Interviewer: How does a binder grip a surface where exposed hydrophobic side chains lie among acids, bases and amides? That is the problem posed by this cyanovirin-N domain-containing protein from Monilinia vaccinii-corymbosi.

The target sequence is MAKLSFSVLIISLLASVANAQQPTQGAVLGFLDNSICNIPTAFLNNDPGSVDYGKLTVECPPNSGVLRTIWLDKCISVSANGHLQWDAKNPGFLRKCSGCRLVRNRVVECSCSKGFTSIALSDGILFDKDSGNLLCPGGLLTSRS

The starting minibinder is MKEFEGMSEDEFRENMMYHVAKAGQDEKEAEKLKKRVSKEILRRFLRFLEKNDNQKDAIEVVKKLLE

Computed backbone of the complex, before any changes:
Amino acid sequence: MAKLSFSVLIISLLASVANAQQPTQGAVLGFLDNSICNIPTAFLNNDPGSVDYGKLTVECPPNSGVLRTIWLDKCISVSANGHLQWDAKNPGFLRKCSGCRLVRNRVVECSCSKGFTSIALSDGILFDKDSGNLLCPGGLLTSRS
Amino acid sequence: MKEFEGMSEDEFRENMMYHVAKAGQDEKEAEKLKKRVSKEILRRFLRFLEKNDNQKDAIEVVKKLLE
């Protein structure tokens, strides 16, 4: 019993750690590139009164029937210059912005401290097919940033 | 047509967006959706989409389903 319970605990902990893992750098494609996820199914909860405010869902891979989730408020911050930016260390943009919405299933647009600003989701979100997770490692997914 | 009863508005919108997107990609999915939901449900979702200027493709799909 102890070995079985210990093994279950390890599996749960490894799954949590896997969700936080950084992807391979370099020519890593974003979740919307080469149709890695089903772009038309992308949906952002932009209701400030919802417990799901900032939840992005999208079918990944296409035709899987599986909606994947990522919480954009854990991925994006507002820079000192008022621009949306990818940030895995000190994220949090929803408390600093208003009117956030998903435009053309690819871009989040908000009004923040210095006016309208936008961020292209595929520049900072990837789909890790091995774990089944959407990940936002905190920077641009290509080296040409 | 009971599958949307008790569903929160957020769950309804998320689920409908998925099925409408699939319906736009595959005629069999469009036929499934027409059988699963009433025209009243489709019109409810259309009203939501029309308040969102970034949903033009989904709007076109719902309008075709209502024909």

Designer: It must cover the greasy parts while satisfying their polar neighbours. Its first helix lies across the target's T41, F43 and L67, helped by F48 in its third helix and by the following loop. All structures and binding effects here come from computation, not measurement.

Interviewer: The first trial makes D10G, M17Y, K51R and D53G. How does it bind compared with the start?

Designer: About the same, by prediction, so the start remains the working design. In the first helix, Y17 keeps methionine's contact with target F43, reaches T41 and hydrogen-bonds to N105. But G10 loses the hydrogen bonds to target N45 and S50, so gains and losses may cancel.

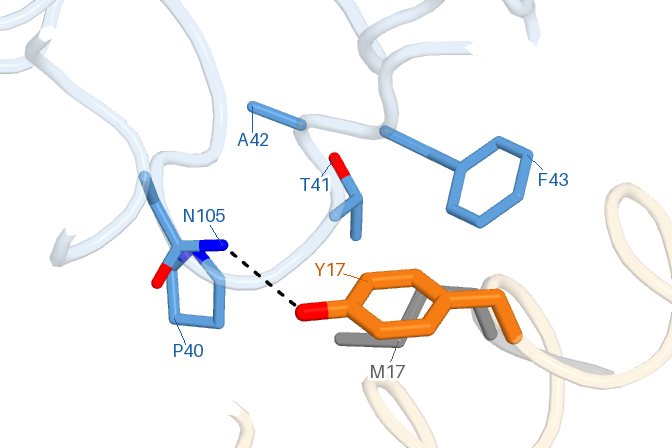
M17Y near target T41, F43 and N105, with the old side chain gray, the new one orange and target residues blue. Dashes in these pictures mark polar contacts in a single prediction; the text counts only contacts that most of the models share.

Interviewer: What do E11K, Q25M, I41V and Q55R do to binding?

Designer: They are predicted to impair it severely, leaving no reliable bound structure. Only binder Q25 has a steady contact to lose, a hydrogen bond to target N38 that methionine cannot replace. That alone may not explain so large a fall.

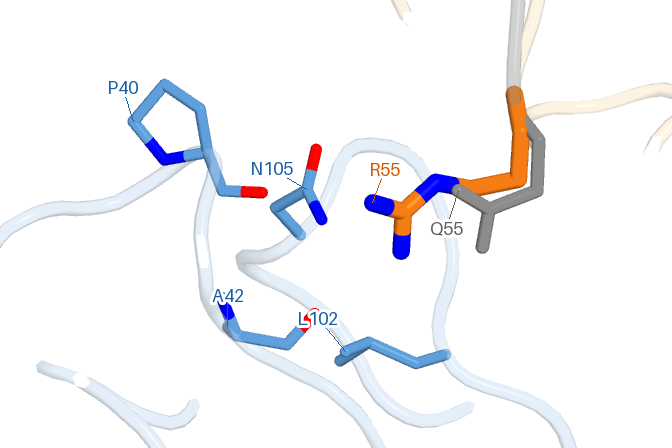
Q55R overlaid on the earlier pose, near target P40, A42 and N105.

Interviewer: Are M17Y, Y18F and Q55Y worth making?

Designer: Probably, since a gain is predicted, and this becomes the working design. Y17 again reaches target T41 and N105. F18 gives up a hydrogen bond to target E59 but adds contact with G65. In the loop, Y55 meets target F43, where glutamine had no steady partner. Surrounding that ring with aromatics plausibly helps, though the changes share the credit.

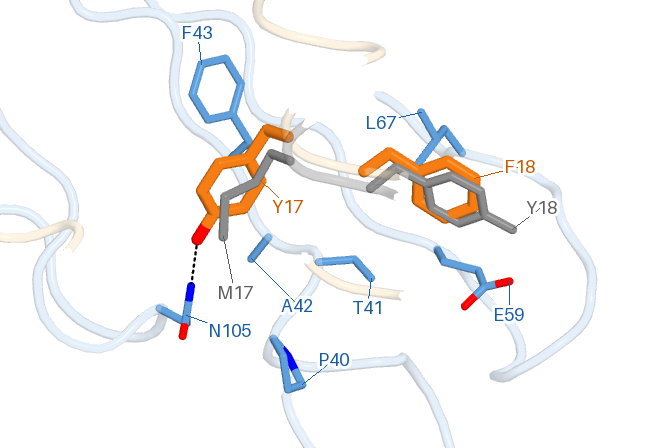
Y18F and M17Y near target T41, F43, E59 and L67.

Interviewer: Do D10E, E14K, Y17H and D53Q improve on that?

Designer: No, they bring a large predicted regression, with no dependable docking. Binder E14 and D53 form salt bridges with target K55 and R101. Lysine would repel the first partner, and glutamine offers the second no charge.

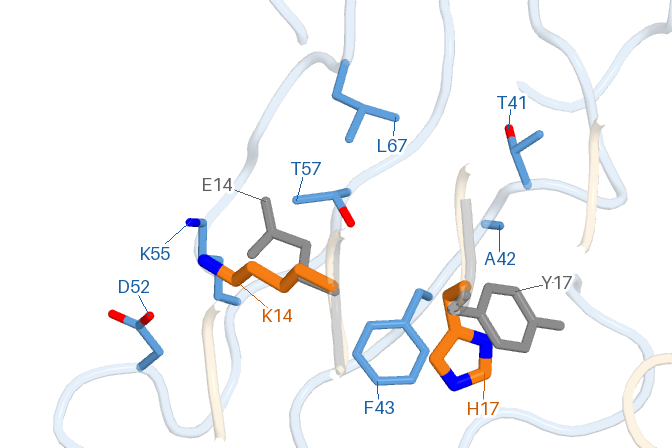
E14K and Y17H overlaid on the earlier pose, near target F43 and K55.

Interviewer: How does the variant with Y17W, F18L, Q25E and F48V compare?

Designer: It is predicted to bind far more weakly, and its placement is uncertain. Leucine and valine remove rings that cover target L67 and F43 respectively, while tryptophan lacks the hydroxyl that could bond to target N105.

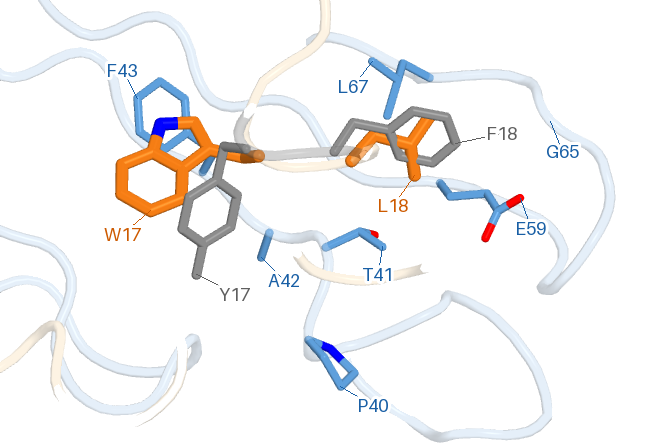
Y17W and F18L overlaid on the earlier pose, near target T41, F43 and L67.

Interviewer: What is the effect of Y17I, F18L and K22E?

Designer: Modelled binding suffers badly, and no clear complex emerges. Two central rings become shorter aliphatic groups. Binder K22 also pairs with target E59 and hydrogen-bonds to N63, so glutamate there would set acid against acid.

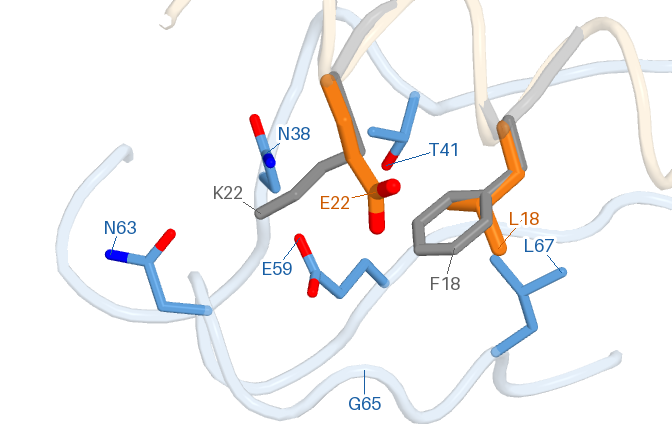
F18L and K22E overlaid on the earlier pose, near target E59, N63 and L67.

Interviewer: Would K2S, D10E, E14Q and Y17M be worthwhile?

Designer: Probably not: binding is predicted to fall steeply, with no settled arrangement. Q14 cannot form the salt bridge to target K55, and E10 keeps a negative charge in the region of target D47 and D52. Methionine at binder position 17 docks in the starting design, so it seems insufficient as an explanation.

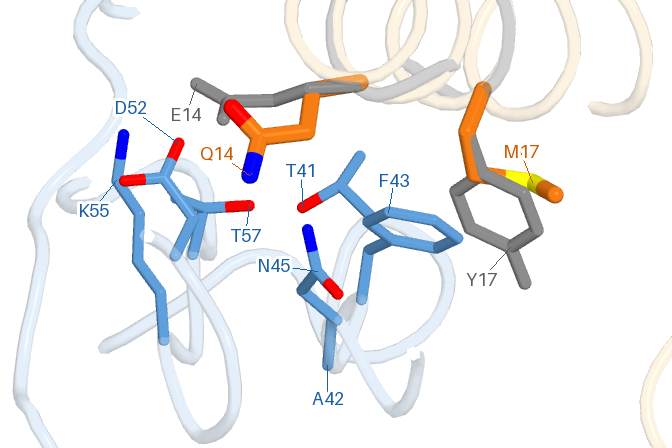
E14Q and Y17M overlaid on the earlier pose, near target F43, K55 and T57.

Interviewer: Are D10S, N15Q, F18Y and N52E an improvement?

Designer: Yes, a predicted improvement, and all are carried into the working design. S10 keeps the hydrogen bond to target N45 and trades the one to S50 for one to D52, which aspartate would tend to repel. Y18 restores the hydrogen bond to target E59. Binder Q15 only grazes target L67, and binder E52 brushes N46 and R101. Relieved repulsion and better hydrogen bonding are likely contributors, but neither is isolated.

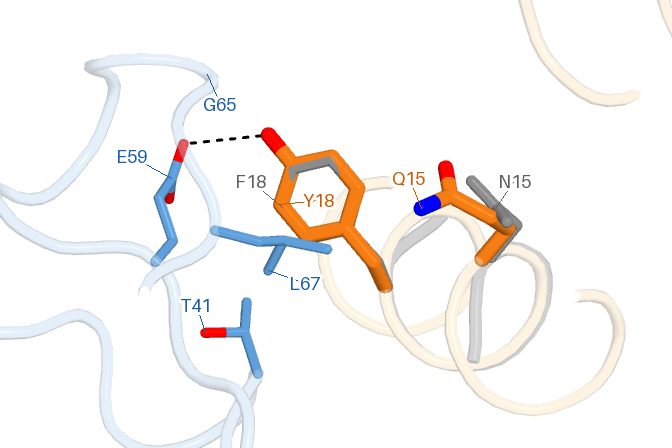
F18Y and N15Q near target T41, E59 and L67.

Interviewer: How does binding compare with S10K, Y17I and Y18N?

Designer: It is expected to be much weaker, with no trustworthy binding mode. Lysine might suit the target's nearby acids, but removing both tyrosines probably strips away much of the cover over target T41, F43 and L67.

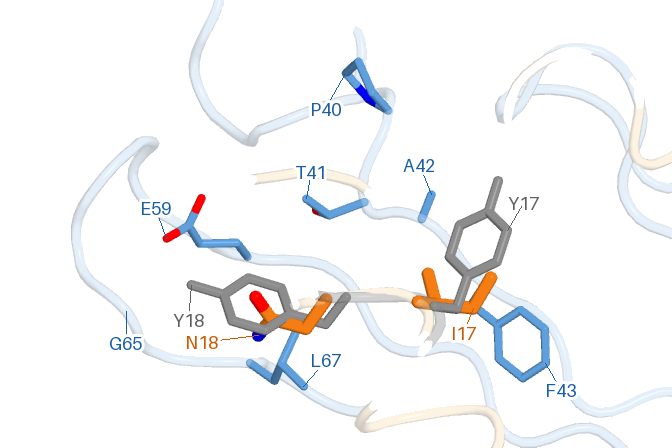
Y17I and Y18N overlaid on the earlier pose, near target T41, F43 and L67.

Interviewer: What do E14R, Y18L and K22M do?

Designer: They sharply impair predicted binding, leaving the complex unresolved. Arginine would put a positive charge beside target K55. Leucine and methionine would leave target E59 without its hydrogen bond and salt bridge.

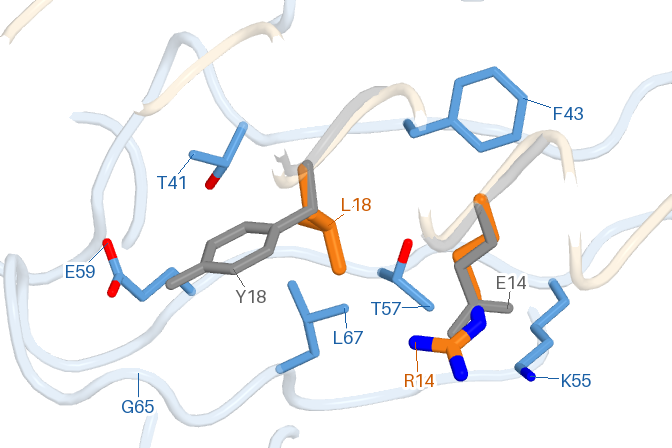
E14R and Y18L overlaid on the earlier pose, near target K55, E59 and L67.

Interviewer: Is it worth trying Y18E, A21S, E52K and Y55A?

Designer: Probably not, as a large loss is predicted and the docking is doubtful. E18 would face target E59 with a like charge, and A55 is probably too short to reach target F43. Serine also adds polarity where binder A21 rests against target T41.

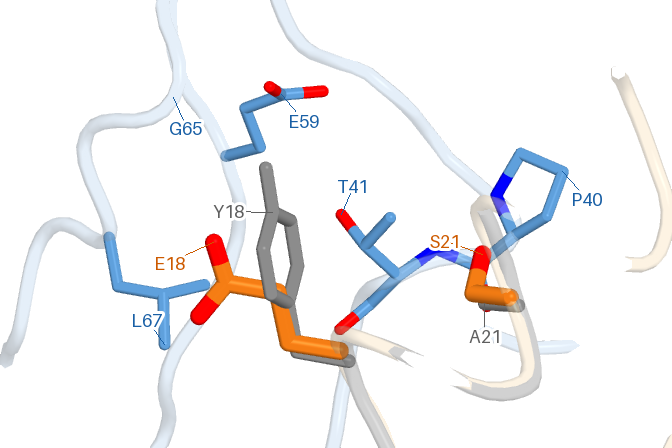
Y18E and A21S overlaid on the earlier pose, near target T41 and E59.

Interviewer: Does combining R13K, Y17M, E52N and D53G improve matters?

Designer: No, the prediction is a major regression without a credible complex. Binder R13 and Y17 both lie against target F43, and their replacements lack flat faces. Glycine removes the loop's salt bridge to target R101. D53G was tolerated in the first trial, though, so context may matter.

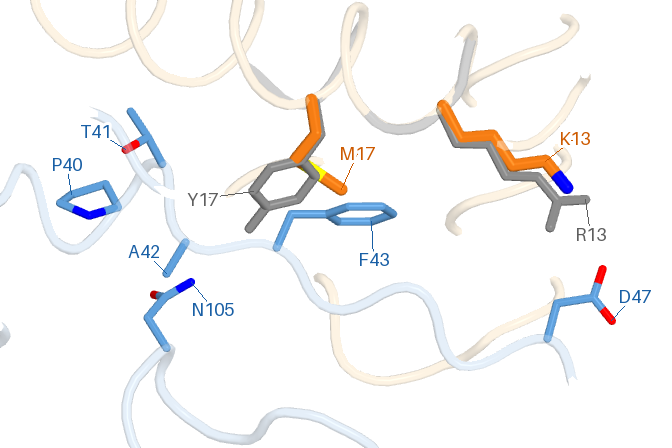
Y17M and R13K overlaid on the earlier pose, near target F43, D47 and N105.

Interviewer: Describe binding with E14K, Y18W and N54D.

Designer: It is computed to be far weaker, with no firm orientation. Lysine again reverses the charge facing target K55, and tryptophan may be too bulky beside target E59 and L67. Binder N54 hydrogen-bonds to the backbone of target L102, and aspartate could not act as the donor in such a bond.

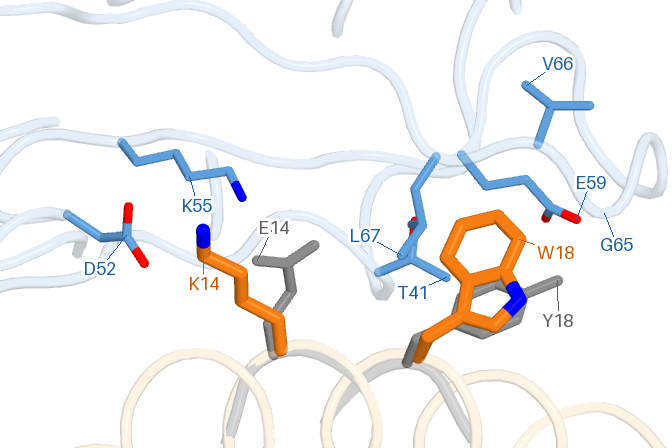
Y18W and E14K overlaid on the earlier pose, near target K55, E59 and L67.

Interviewer: Explain the effect of S10T, Y17N, E52D and N54S.

Designer: They greatly impair binding in the model, and the binder finds no definite seat. The most drastic is Y17N, which removes the ring spanning target T41 and F43. The subtler changes could also disturb hydrogen bonds to target N45, D52 and L102.

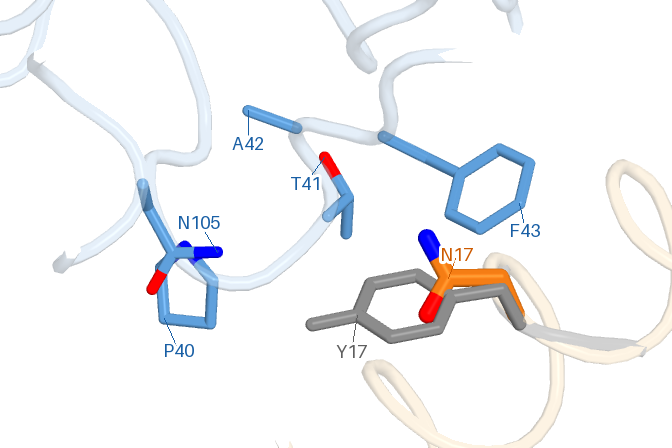
Y17N overlaid on the earlier pose, near target T41, F43 and N105.

Interviewer: What about Y18F, K22E and Q25M? Worth it?

Designer: Probably not; predicted binding drops heavily, and no placement is convincing. F18 served in an earlier working design, so suspicion falls more on E22 repelling target E59 and M25 losing the hydrogen bond to target N38.

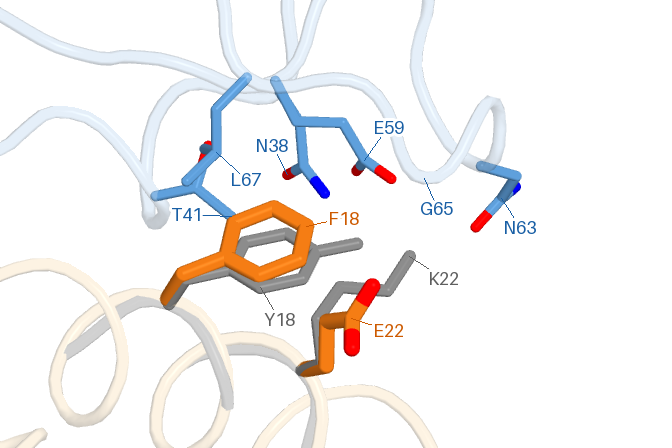
Y18F and K22E overlaid on the earlier pose, near target N38, E59 and N63.

Interviewer: Do R13Y, E14R, K22L and Y55R make a better binder?

Designer: No, a much poorer one by prediction, although it does dock. Y13 and R14 still touch target F43. Binder R55 leaves that ring and hydrogen-bonds to target N105 and the backbone of P40 and A42. Meanwhile, the salt bridges to target K55 and E59 disappear, and binder Y17 loses target T41 and N105. The new bonds apparently cannot compensate.

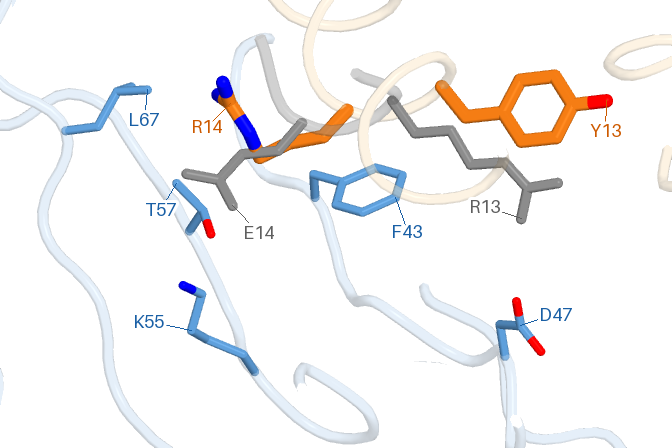
E14R and R13Y near target F43, K55 and T57.

Interviewer: How does the variant with E14I, A21L, F48Y and Y55F bind?

Designer: More weakly, the prediction says. Binder Y48 and F55 keep contact with target F43, and L21 reaches P40 as well as T41. I14 still lies against target F43 and T57 but cannot pair with K55. That lost salt bridge is the most visible suspect.

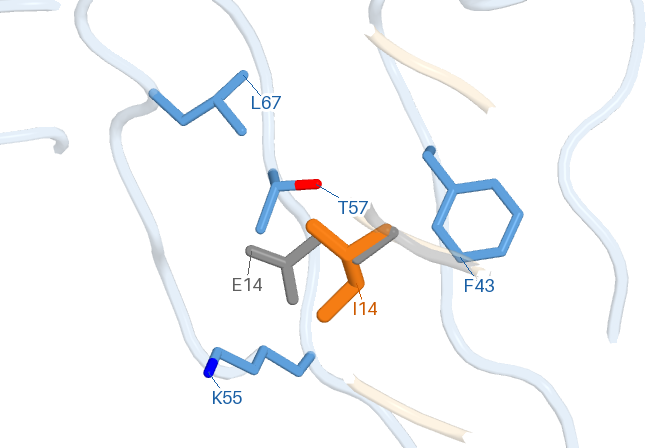
E14I near target F43, K55 and T57.

Interviewer: What do S10D, Y17M and Y55Q do to binding?

Designer: They are predicted to impair it. All restore starting residues: D10 sits near target D47 and D52 again, M17 loses target T41 and N105, and Q55 lets go of target F43. This supports the serine and the two tyrosines as a group.

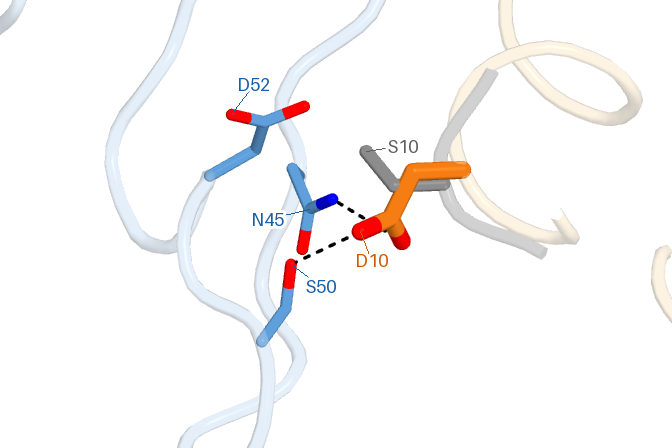
S10D near target N45, S50 and D52.

Interviewer: Are S10E, E14Q, Y17M and Q25S worth making?

Designer: Probably not; a steep decline is predicted, with no reliable fit. E10 would return an acid to the target's acidic patch, and Q14 forfeits the salt bridge to target K55. M17 offers less cover, and S25 may fall short of target N38.

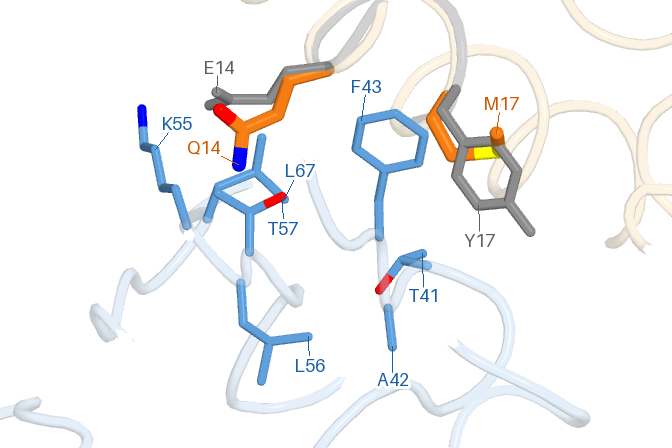
Y17M and E14Q overlaid on the earlier pose, near target F43, K55 and T57.

Interviewer: Which design comes out best overall?

Designer: The one from the eighth trial, which differs from the start by D10S, N15Q, M17Y, N52E and Q55Y. It is predicted to bind far better than the start, with a confidently modelled interface.

Its sequence is MKEFEGMSESEFREQMYYHVAKAGQDEKEAEKLKKRVSKEILRRFLRFLEKEDNYKDAIEVVKKLLE

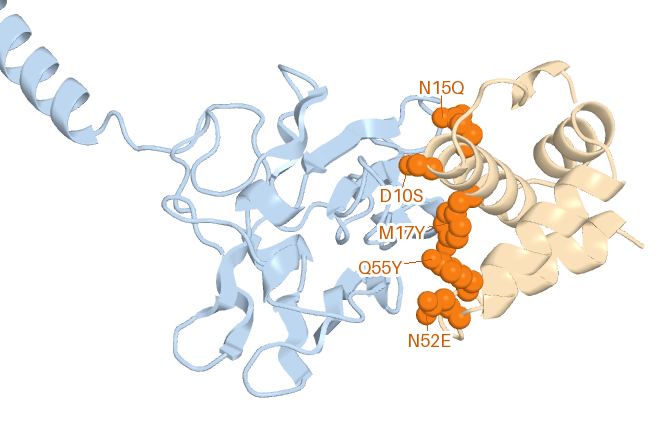
The final complex, with the target pale blue, the binder pale orange and side chains that differ from the start as orange spheres.

Interviewer: So what does this target want from a binder?

Designer: The predictions favor an aromatic centre with a matched polar rim, though changes came in groups and each position's role is an inference. Binder Y17, F48 and Y55 surround target F43, helped by R13. Binder position 18 suits tyrosine or phenylalanine over target T41 and L67, with tyrosine also bonding to E59. A small A21 fits against target T41.

At the rim, they favor acids at binder positions 14 and 53 for target K55 and R101, lysine at 22 for target E59, and a small neutral serine at 10 beside target D52. The binder's amides Q25 and N54 supply hydrogen bonds to target N38 and the L102 backbone. The things to avoid are replacing the central rings with smaller side chains, setting like charges face to face, and trading salt bridges for hydrophobic contact.